# Mutational analysis of a nanobody interface with Comamonas NT5C

A surface that mixes hydrocarbon, charged side chains and exposed backbone poses a chemical problem: a binder must cover the nonpolar atoms without stranding polar groups away from water. The site studied here, formed mainly by a loop and the adjoining helix, is such a surface on the deoxypyrimidine-specific 5' nucleotidase type C protein (NT5C) from Comamonas. All structures and binding effects below were computed, and none were measured.

Target sequence: MTSSKYGPNKLAEQCSRVIFLDFDGVLHPPRAIAGARPPLEPHEIRAGWPGTFQHLGILADLLQKHSNIAVVVSSSWRIFLNDAQLGELLAPIARWYGGSIGNPQIGRDVAIRAWLELNAITDYVVLDDKPKFFPGPPGSWPTLILCESETGISDISVQQKLRDWMNLHTDSMSTATEGELRLLGQEPQRAEPV

Starting nanobody (VHH): QLQLVESGGGLVQAGGSLRLSCTASGRALVMGWFRQGPGKEREFVALIVISRDKTYYADSVKGRFTISRDNAKNTLYLQMNSLKSEDTAVYYCAADTTKSGLGKDFQYWGKGTRVTVSS

Here is the predicted structure of the unmutated complex.
Amino acid sequence: MTSSKYGPNKLAEQCSRVIFLDFDGVLHPPRAIAGARPPLEPHEIRAGWPGTFQHLGILADLLQKHSNIAVVVSSSWRIFLNDAQLGELLAPIARWYGGSIGNPQIGRDVAIRAWLELNAITDYVVLDDKPKFFPGPPGSWPTLILCESETGISDISVQQKLRDWMNLHTDSMSTATEGELRLLGQEPQRAEPV
Amino acid sequence: QLQLVESGGGLVQAGGSLRLSCTASGRALVMGWFRQGPGKEREFVALIVISRDKTYYADSVKGRFTISRDNAKNTLYLQMNSLKSEDTAVYYCAADTTKSGLGKDFQYWGKGTRVTVSS
């Protein structure tokens, strides 16, 4: 079986920072997909609803400087699209694409938490427009960046919150630090699997 | 091929308790319980990520149900307390053995065990 050129990028599996990405109300306003009736193939979506993903370029631009971030789909679109089909729609960010949170019968919040545990990720953000998917006492979802459905990621304040997180523990200068340790005869200690 | 066999279902009065068991023929990364009530779609109940021993619950069962496991026996449990009539359902054990299965339904399912809660 030939693997799809749109499947999850293997480099994303090595990333330690993750964006969980919703589609509706984040990458486009809900009206951009109005009248769509799943199941639909990626080419049908592009042809019939060309306004979908109108904000994807903004995310692509924000990601350009970052090599240690994976984008994992949390959207309900995973119900009718497999990971290769989702990747096809996300081609502009293919470098960072890490698949989806999986099983659509599990609520989005549980699926994200299970994904984090399975992949040993603690440094993440969630881009979503629906607070009802993230229940719990205040502070349960400290890294939720809640979008307004009509503006999604085009909202400057959303972009700034995402930018602040991306730059908080930047992956810059890791090569200089590692090179300095090797010059001194020390190598950075990597985490051992448990 | 992983096999999952549920047991422990039965008839119980509202307010009562039951413990369901699911014996697995091998190791899994994730296991969980789902249920399907009369005329309803199958719904999530509880999940455990095996390597991290982390548990998650549907809102409708939090505080009443507890998922746990016995590593020596490859057995998953669901302790159901304070049962209500709306808990009446066939309960299914489910498992995934790889991360790649999380993009769809769980890879492996048991045949289910029936729980009936009478008033």

Numbering is sequential along each chain and follows no antibody scheme. In the starting model, binder F34, F44, L47 and F106 gathered around target I106, while binder R42 and D105 hydrogen-bonded to target Q105. Binder V49, R52, K54 and Y56 lay along the target helix from V110 to E117, and binder L29, V30 and K99 met target L118. Each design was made from, and compared with, the best sequence so far, called the template.

## 1. L47T+G103A

The predicted binding outlook for L47T+G103A was strongly negative. Binder L47 had rested against target I106, and binder G103 had grazed target G102 and N103. The mutant could not be placed reliably. Threonine offers isoleucine less hydrocarbon than leucine does, and alanine restricts a backbone that glycine leaves flexible, so either mutation could have been responsible. Neither was kept.

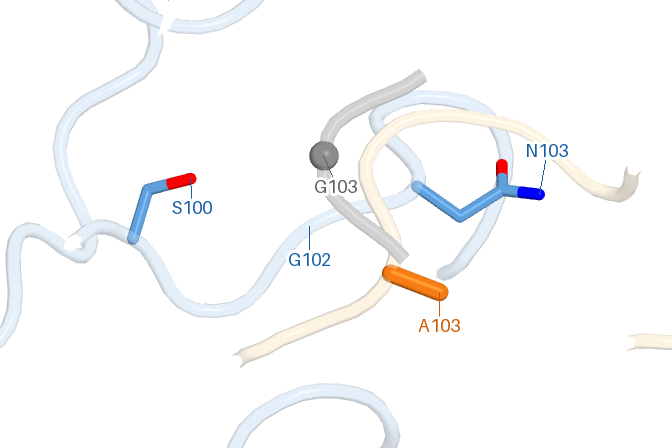
Binder G103A laid onto the template's pose near target S100, G102 and N103, with the old side chain gray, the new one orange and target residues blue. The close-ups each come from a single predicted structure, whose polar contacts are dashed; the discussion ignores those that don't recur across predictions.

## 2. L47R+Y56F

For L47R+Y56F, the predicted outcome was a large loss of affinity. In the template, binder L47 touched target I106 and binder Y56 lay against target V110 and R113, but no dependable pose emerged for the mutant. Arginine would bring charge to a nonpolar contact, while phenylalanine would remove the tyrosine hydroxyl. Their effects could not be separated, and the template stood.

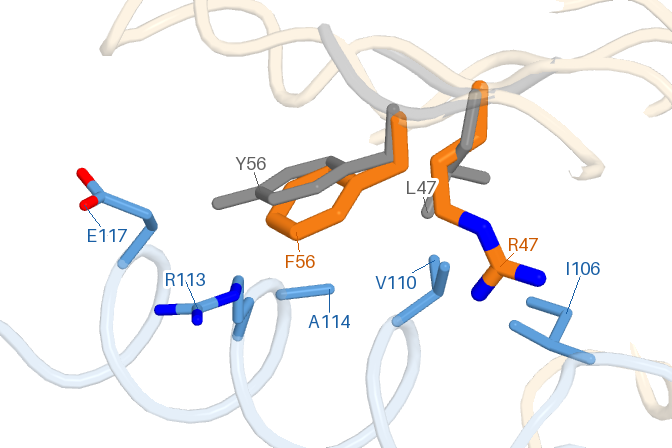
Binder L47R+Y56F laid onto the template's pose, with target I106, V110, R113, A114 and E117.

## 3. V49A+Y56M

With V49A+Y56M, the nanobody was expected to bind the target far less readily. Both positions had faced the target helix, binder V49 at A114 and E117 and binder Y56 at V110 and R113. The mutant's position was uncertain. Shortening one side chain and replacing a flat ring with a flexible chain may have left the helix poorly covered. The pair was discarded.

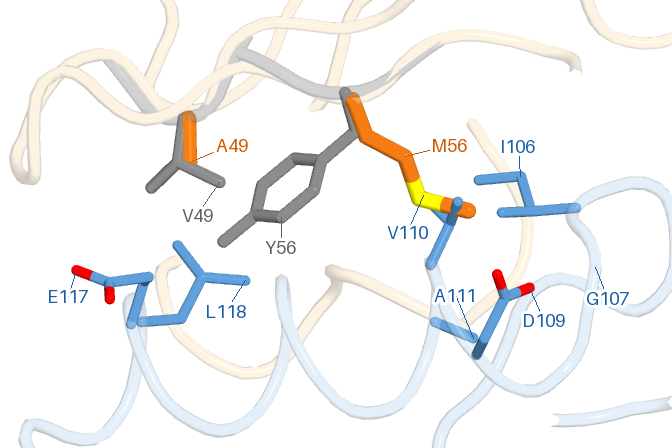
Binder V49A+Y56M laid onto the template's pose, with target I106, G107, D109, V110, A111, E117 and L118.

## 4. L102R

Relative to the template, the computed binding outcome for L102R was essentially neutral. Binder L102 had packed against target G102, whereas the arginine only brushed target G102 and D83. Binder L47 also lost its contact with target I106. Although an aspartate was nearby, no salt bridge appeared, suggesting that the charge was tolerated without being used. The template kept leucine.

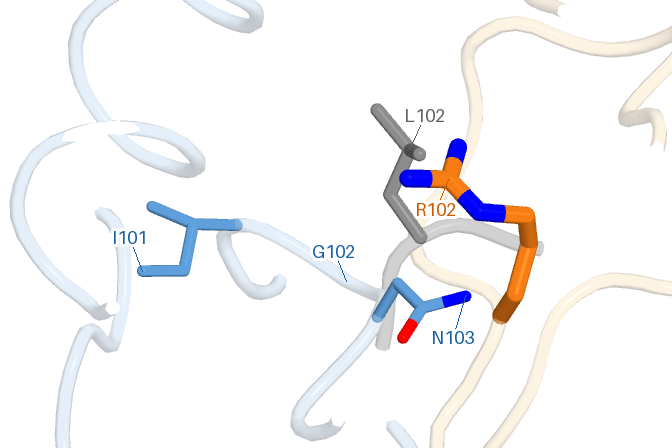
Binder L102R near target I101, G102 and N103, with the old binder laid onto the new pose.

## 5. K104Q

K104Q was predicted to impair binding severely. Binder K104 had made only glancing contact with target N103 and P104, yet the glutamine variant had no reliable pose. Glutamine is shorter and uncharged but still polar. The sparse contacts did not explain so large an effect, and the mutation was dropped.

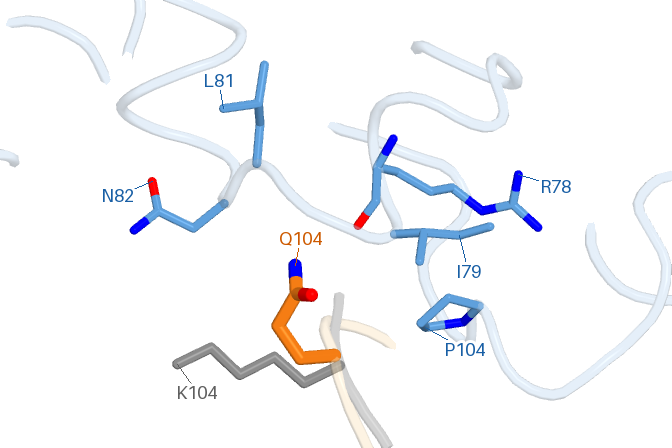
Binder K104Q with target R78, I79, L81, N82 and P104.

## 6. Y56D

The modelled outlook for Y56D was very unfavorable. The ring of binder Y56 had covered target V110 and R113, and the mutant could not be positioned with confidence. Aspartate might seem a natural partner for arginine, but it is short, costly to remove from water and poorly matched to valine. This position probably depended more on packing surface than on complementary charge. The template was unchanged.

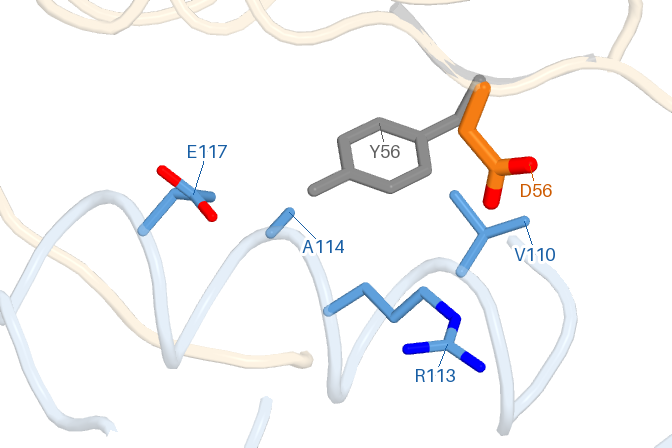
Binder Y56D laid onto the template's pose, with target V110, R113, A114 and E117.

## 7. V49F

The prediction for V49F was a loss of affinity. Binder V49 had fitted against target A114 and E117, and no trustworthy arrangement was found with phenylalanine. A small helix residue such as alanine lets a partner approach closely, so there may have been too little room for a ring. Valine was retained.

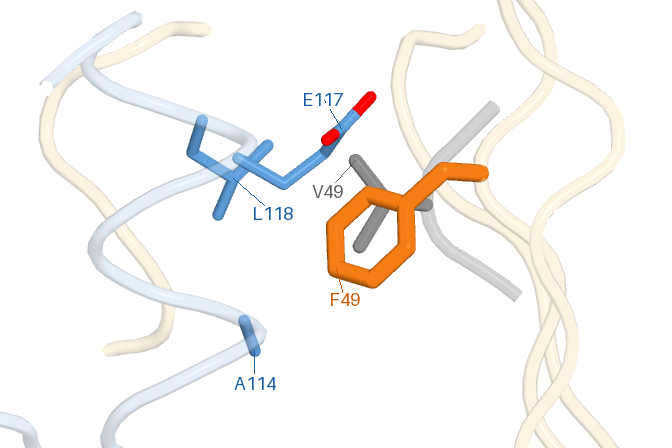
Binder V49F with target A114, E117 and L118.

## 8. G103H

Carrying G103H, the nanobody was expected to bind about as before. Binder G103 had lightly touched target G102 and N103, and histidine made similarly faint contact with target D83 and G102. The position apparently had room for a larger side chain but offered it little to engage. The mutation was not carried forward.

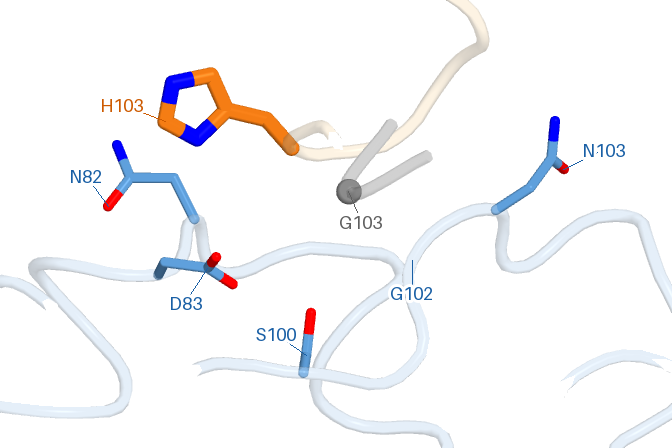
Binder G103H with target N82, D83, S100, G102 and N103.

## 9. Y56W+S100K

Against the template, the computed binding outcome for Y56W+S100K was a gain. Binder W56 preserved the tyrosine's contacts with target V110 and R113 and extended to A114 and E117, a turn further along the helix. Binder S100 had lacked a steady partner, whereas lysine lay against target E13.

The larger indole plausibly covered more of the helix, and lysine suits an acidic neighbor, although no salt bridge was seen. Neither mutation was tested alone, so the gain belonged to the pair. This design became the template.

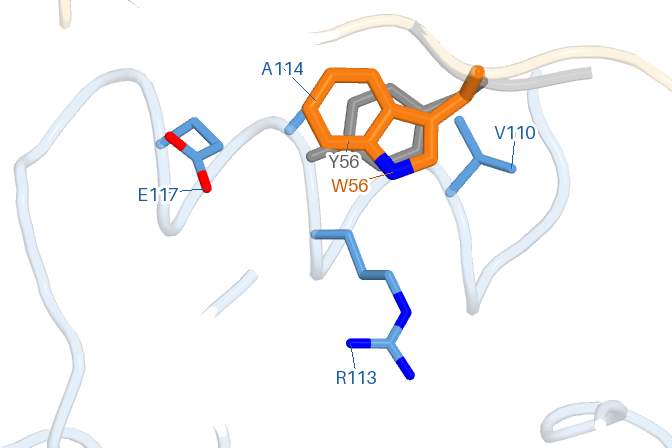
Binder Y56W with target V110, R113, A114 and E117.

## 10. R52Q+W56Y

R52Q+W56Y was predicted to weaken binding greatly. Tyrosine at binder position 56 still met target V110 and R113 but no longer reached A114 and E117. Binder Q52 lay against target E117 as arginine had, without the complementary charge. Both mutations thus altered the surroundings of the same glutamate, and either or both may have caused the decline. The template kept R52 and W56.

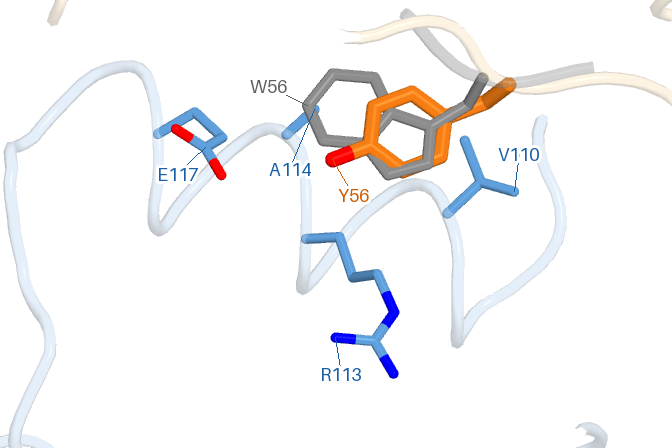
Binder W56Y with target V110, R113, A114 and E117.

## 11. V49M

For V49M, the predicted binding outlook was sharply negative. Binder V49 sat among target A114, E117 and L118 in this template, and the methionine variant gave no convincing pose. Methionine is also nonpolar, but longer and more flexible. Together with V49F, this suggested that valine's compact shape mattered, and valine stayed.

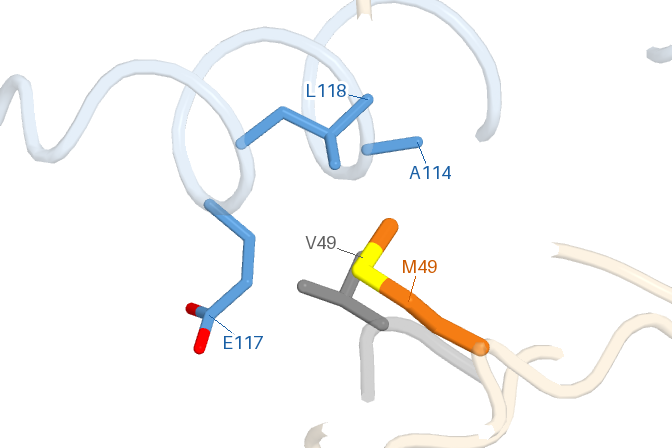
Binder V49M with target A114, E117 and L118.

## 12. W56D

The predicted result of W56D was a large drop in affinity. Binder W56 had spanned target V110, R113, A114 and E117, and the mutant's placement was unresolved. As with Y56D, the likely cost was the loss of aromatic surface, perhaps compounded by a negative charge near target E117. Tryptophan was retained.

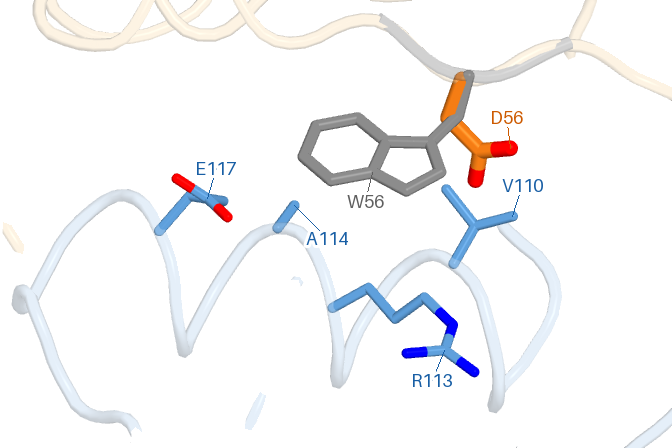
Binder W56D laid onto the template's pose, with target V110, R113, A114 and E117.

## 13. K104F

With K104F, the nanobody was expected to bind the target more readily. Binder K104 had only skimmed target R78, I79, G102, N103 and P104. In a shifted pose, phenylalanine packed against target N103, A114 and L118, and its backbone hydrogen-bonded with target N103, including that residue's main chain.

Binder L102 gained packing against target E13 and W115, and its backbone formed a hydrogen bond to W115. In exchange, binder L47 left target I106, and backbone hydrogen bonds from binder K99 to target N119 and from binder G103 to target N103 disappeared. Seating a ring on the nonpolar part of the helix probably helped outweigh those losses. K104F joined the template.

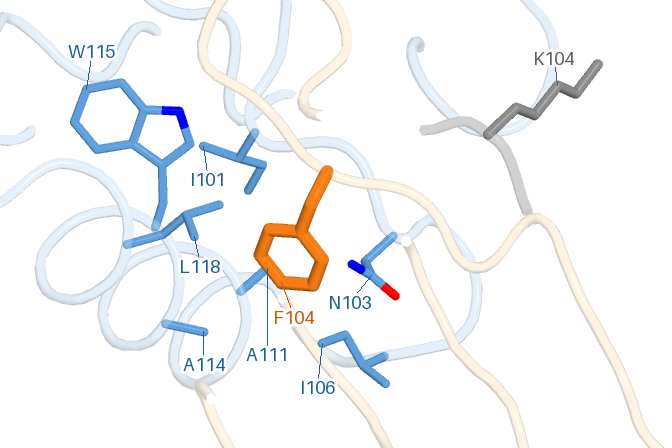
Binder K104F with target I101, N103, I106, A111, A114, W115 and L118, the old binder laid onto the new pose.

## 14. L29S

Compared with the template, L29S gave a gain in computed binding. Leucine and serine at this binder position both made only marginal contact with target L118, so local contacts did not explain the result.

Elsewhere, main-chain hydrogen bonds formed between binder G103 and target S100 and between binder F104 and target I101. Binder F104 moved its packing from target N103 to P104, binder F106 also left target N103, and binder L102 left target E13. A small polar residue may have let the binding loops settle differently. L29S was carried forward.

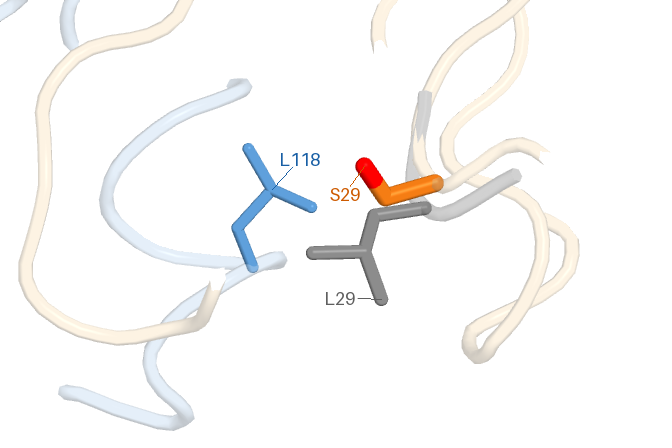
Binder L29S beside target L118.

## 15. K99R+F104W

K99R+F104W was predicted to impair binding. Binder position 99 had no steady target contact as either lysine or arginine. Binder W104 kept target A114 and L118, exchanged P104 for N103, I106 and W115, and hydrogen-bonded to the backbone of target I101. However, it lacked the backbone-to-backbone bonds that F104 had made with target I101 and N103. Binder D105 gained a hydrogen bond to target N103, and binder F106 moved from target P104 to N103.

The bulkier ring may have gained packing at the expense of backbone pairing, although an effect of K99R could not be excluded. Neither mutation was kept.

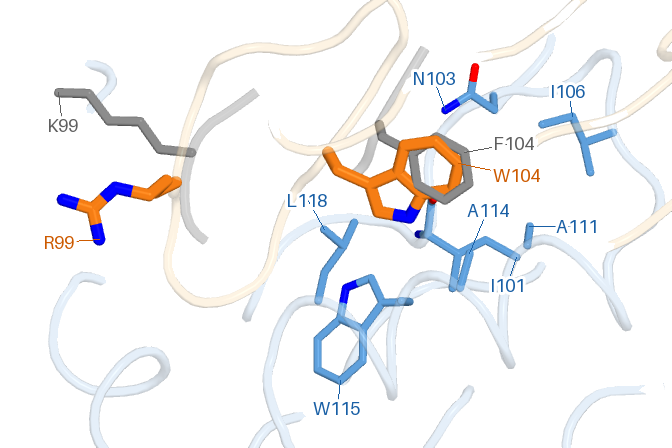
Binder K99R+F104W with target I101, N103, I106, A111, A114, W115 and L118.

## Final design

The best design overall was design 14, carrying L29S+Y56W+S100K+K104F. It was predicted to bind far better than the starting nanobody, and its interface was modelled with confidence.

Final sequence: QLQLVESGGGLVQAGGSLRLSCTASGRASVMGWFRQGPGKEREFVALIVISRDKTWYADSVKGRFTISRDNAKNTLYLQMNSLKSEDTAVYYCAADTTKKGLGFDFQYWGKGTRVTVSS

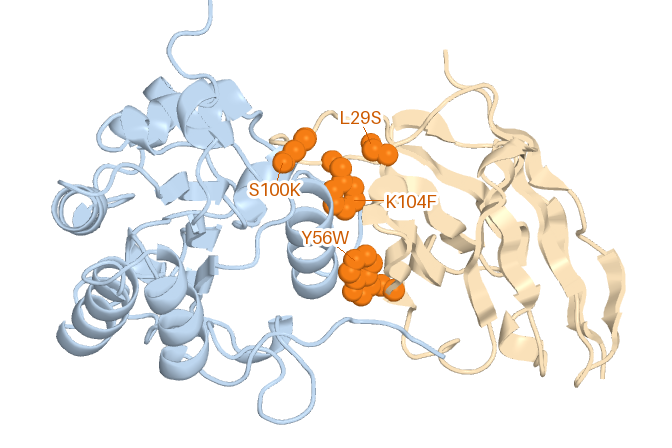
The whole final complex, with the target pale blue, the binder pale orange and the side chains that differ from the start as orange spheres.

## What the predictions favored

On the target helix, the predictions favored a broad aromatic residue at binder position 56, where tryptophan covered target V110, R113, A114 and E117, and a compact valine at binder position 49. Binder R52 and K54 supplied positive charge beside target E117, with R52 forming a salt bridge, while binder V30 covered target L118.

At the target loop, they favored phenylalanine at binder position 104, which packed against target P104, A114 and L118 while its backbone paired with target I101 and N103. Binder G103 and D105 added hydrogen bonds to the loop's backbone, and nonpolar binder F34, F44 and L47 together covered target I106 and V110. Serine was preferred to leucine at binder position 29, whereas binder K100 was supported only in combination with W56.

The predictions argued against aspartate at binder position 56, larger side chains at 49 and glutamine at 104. Polar or charged residues at binder position 47, glutamine at 52 and tryptophan at 104 also fared poorly, though only in paired mutations. Overall, the models favored closely fitted nonpolar side chains on the helix that left the binder's backbone free to pair with the target loop.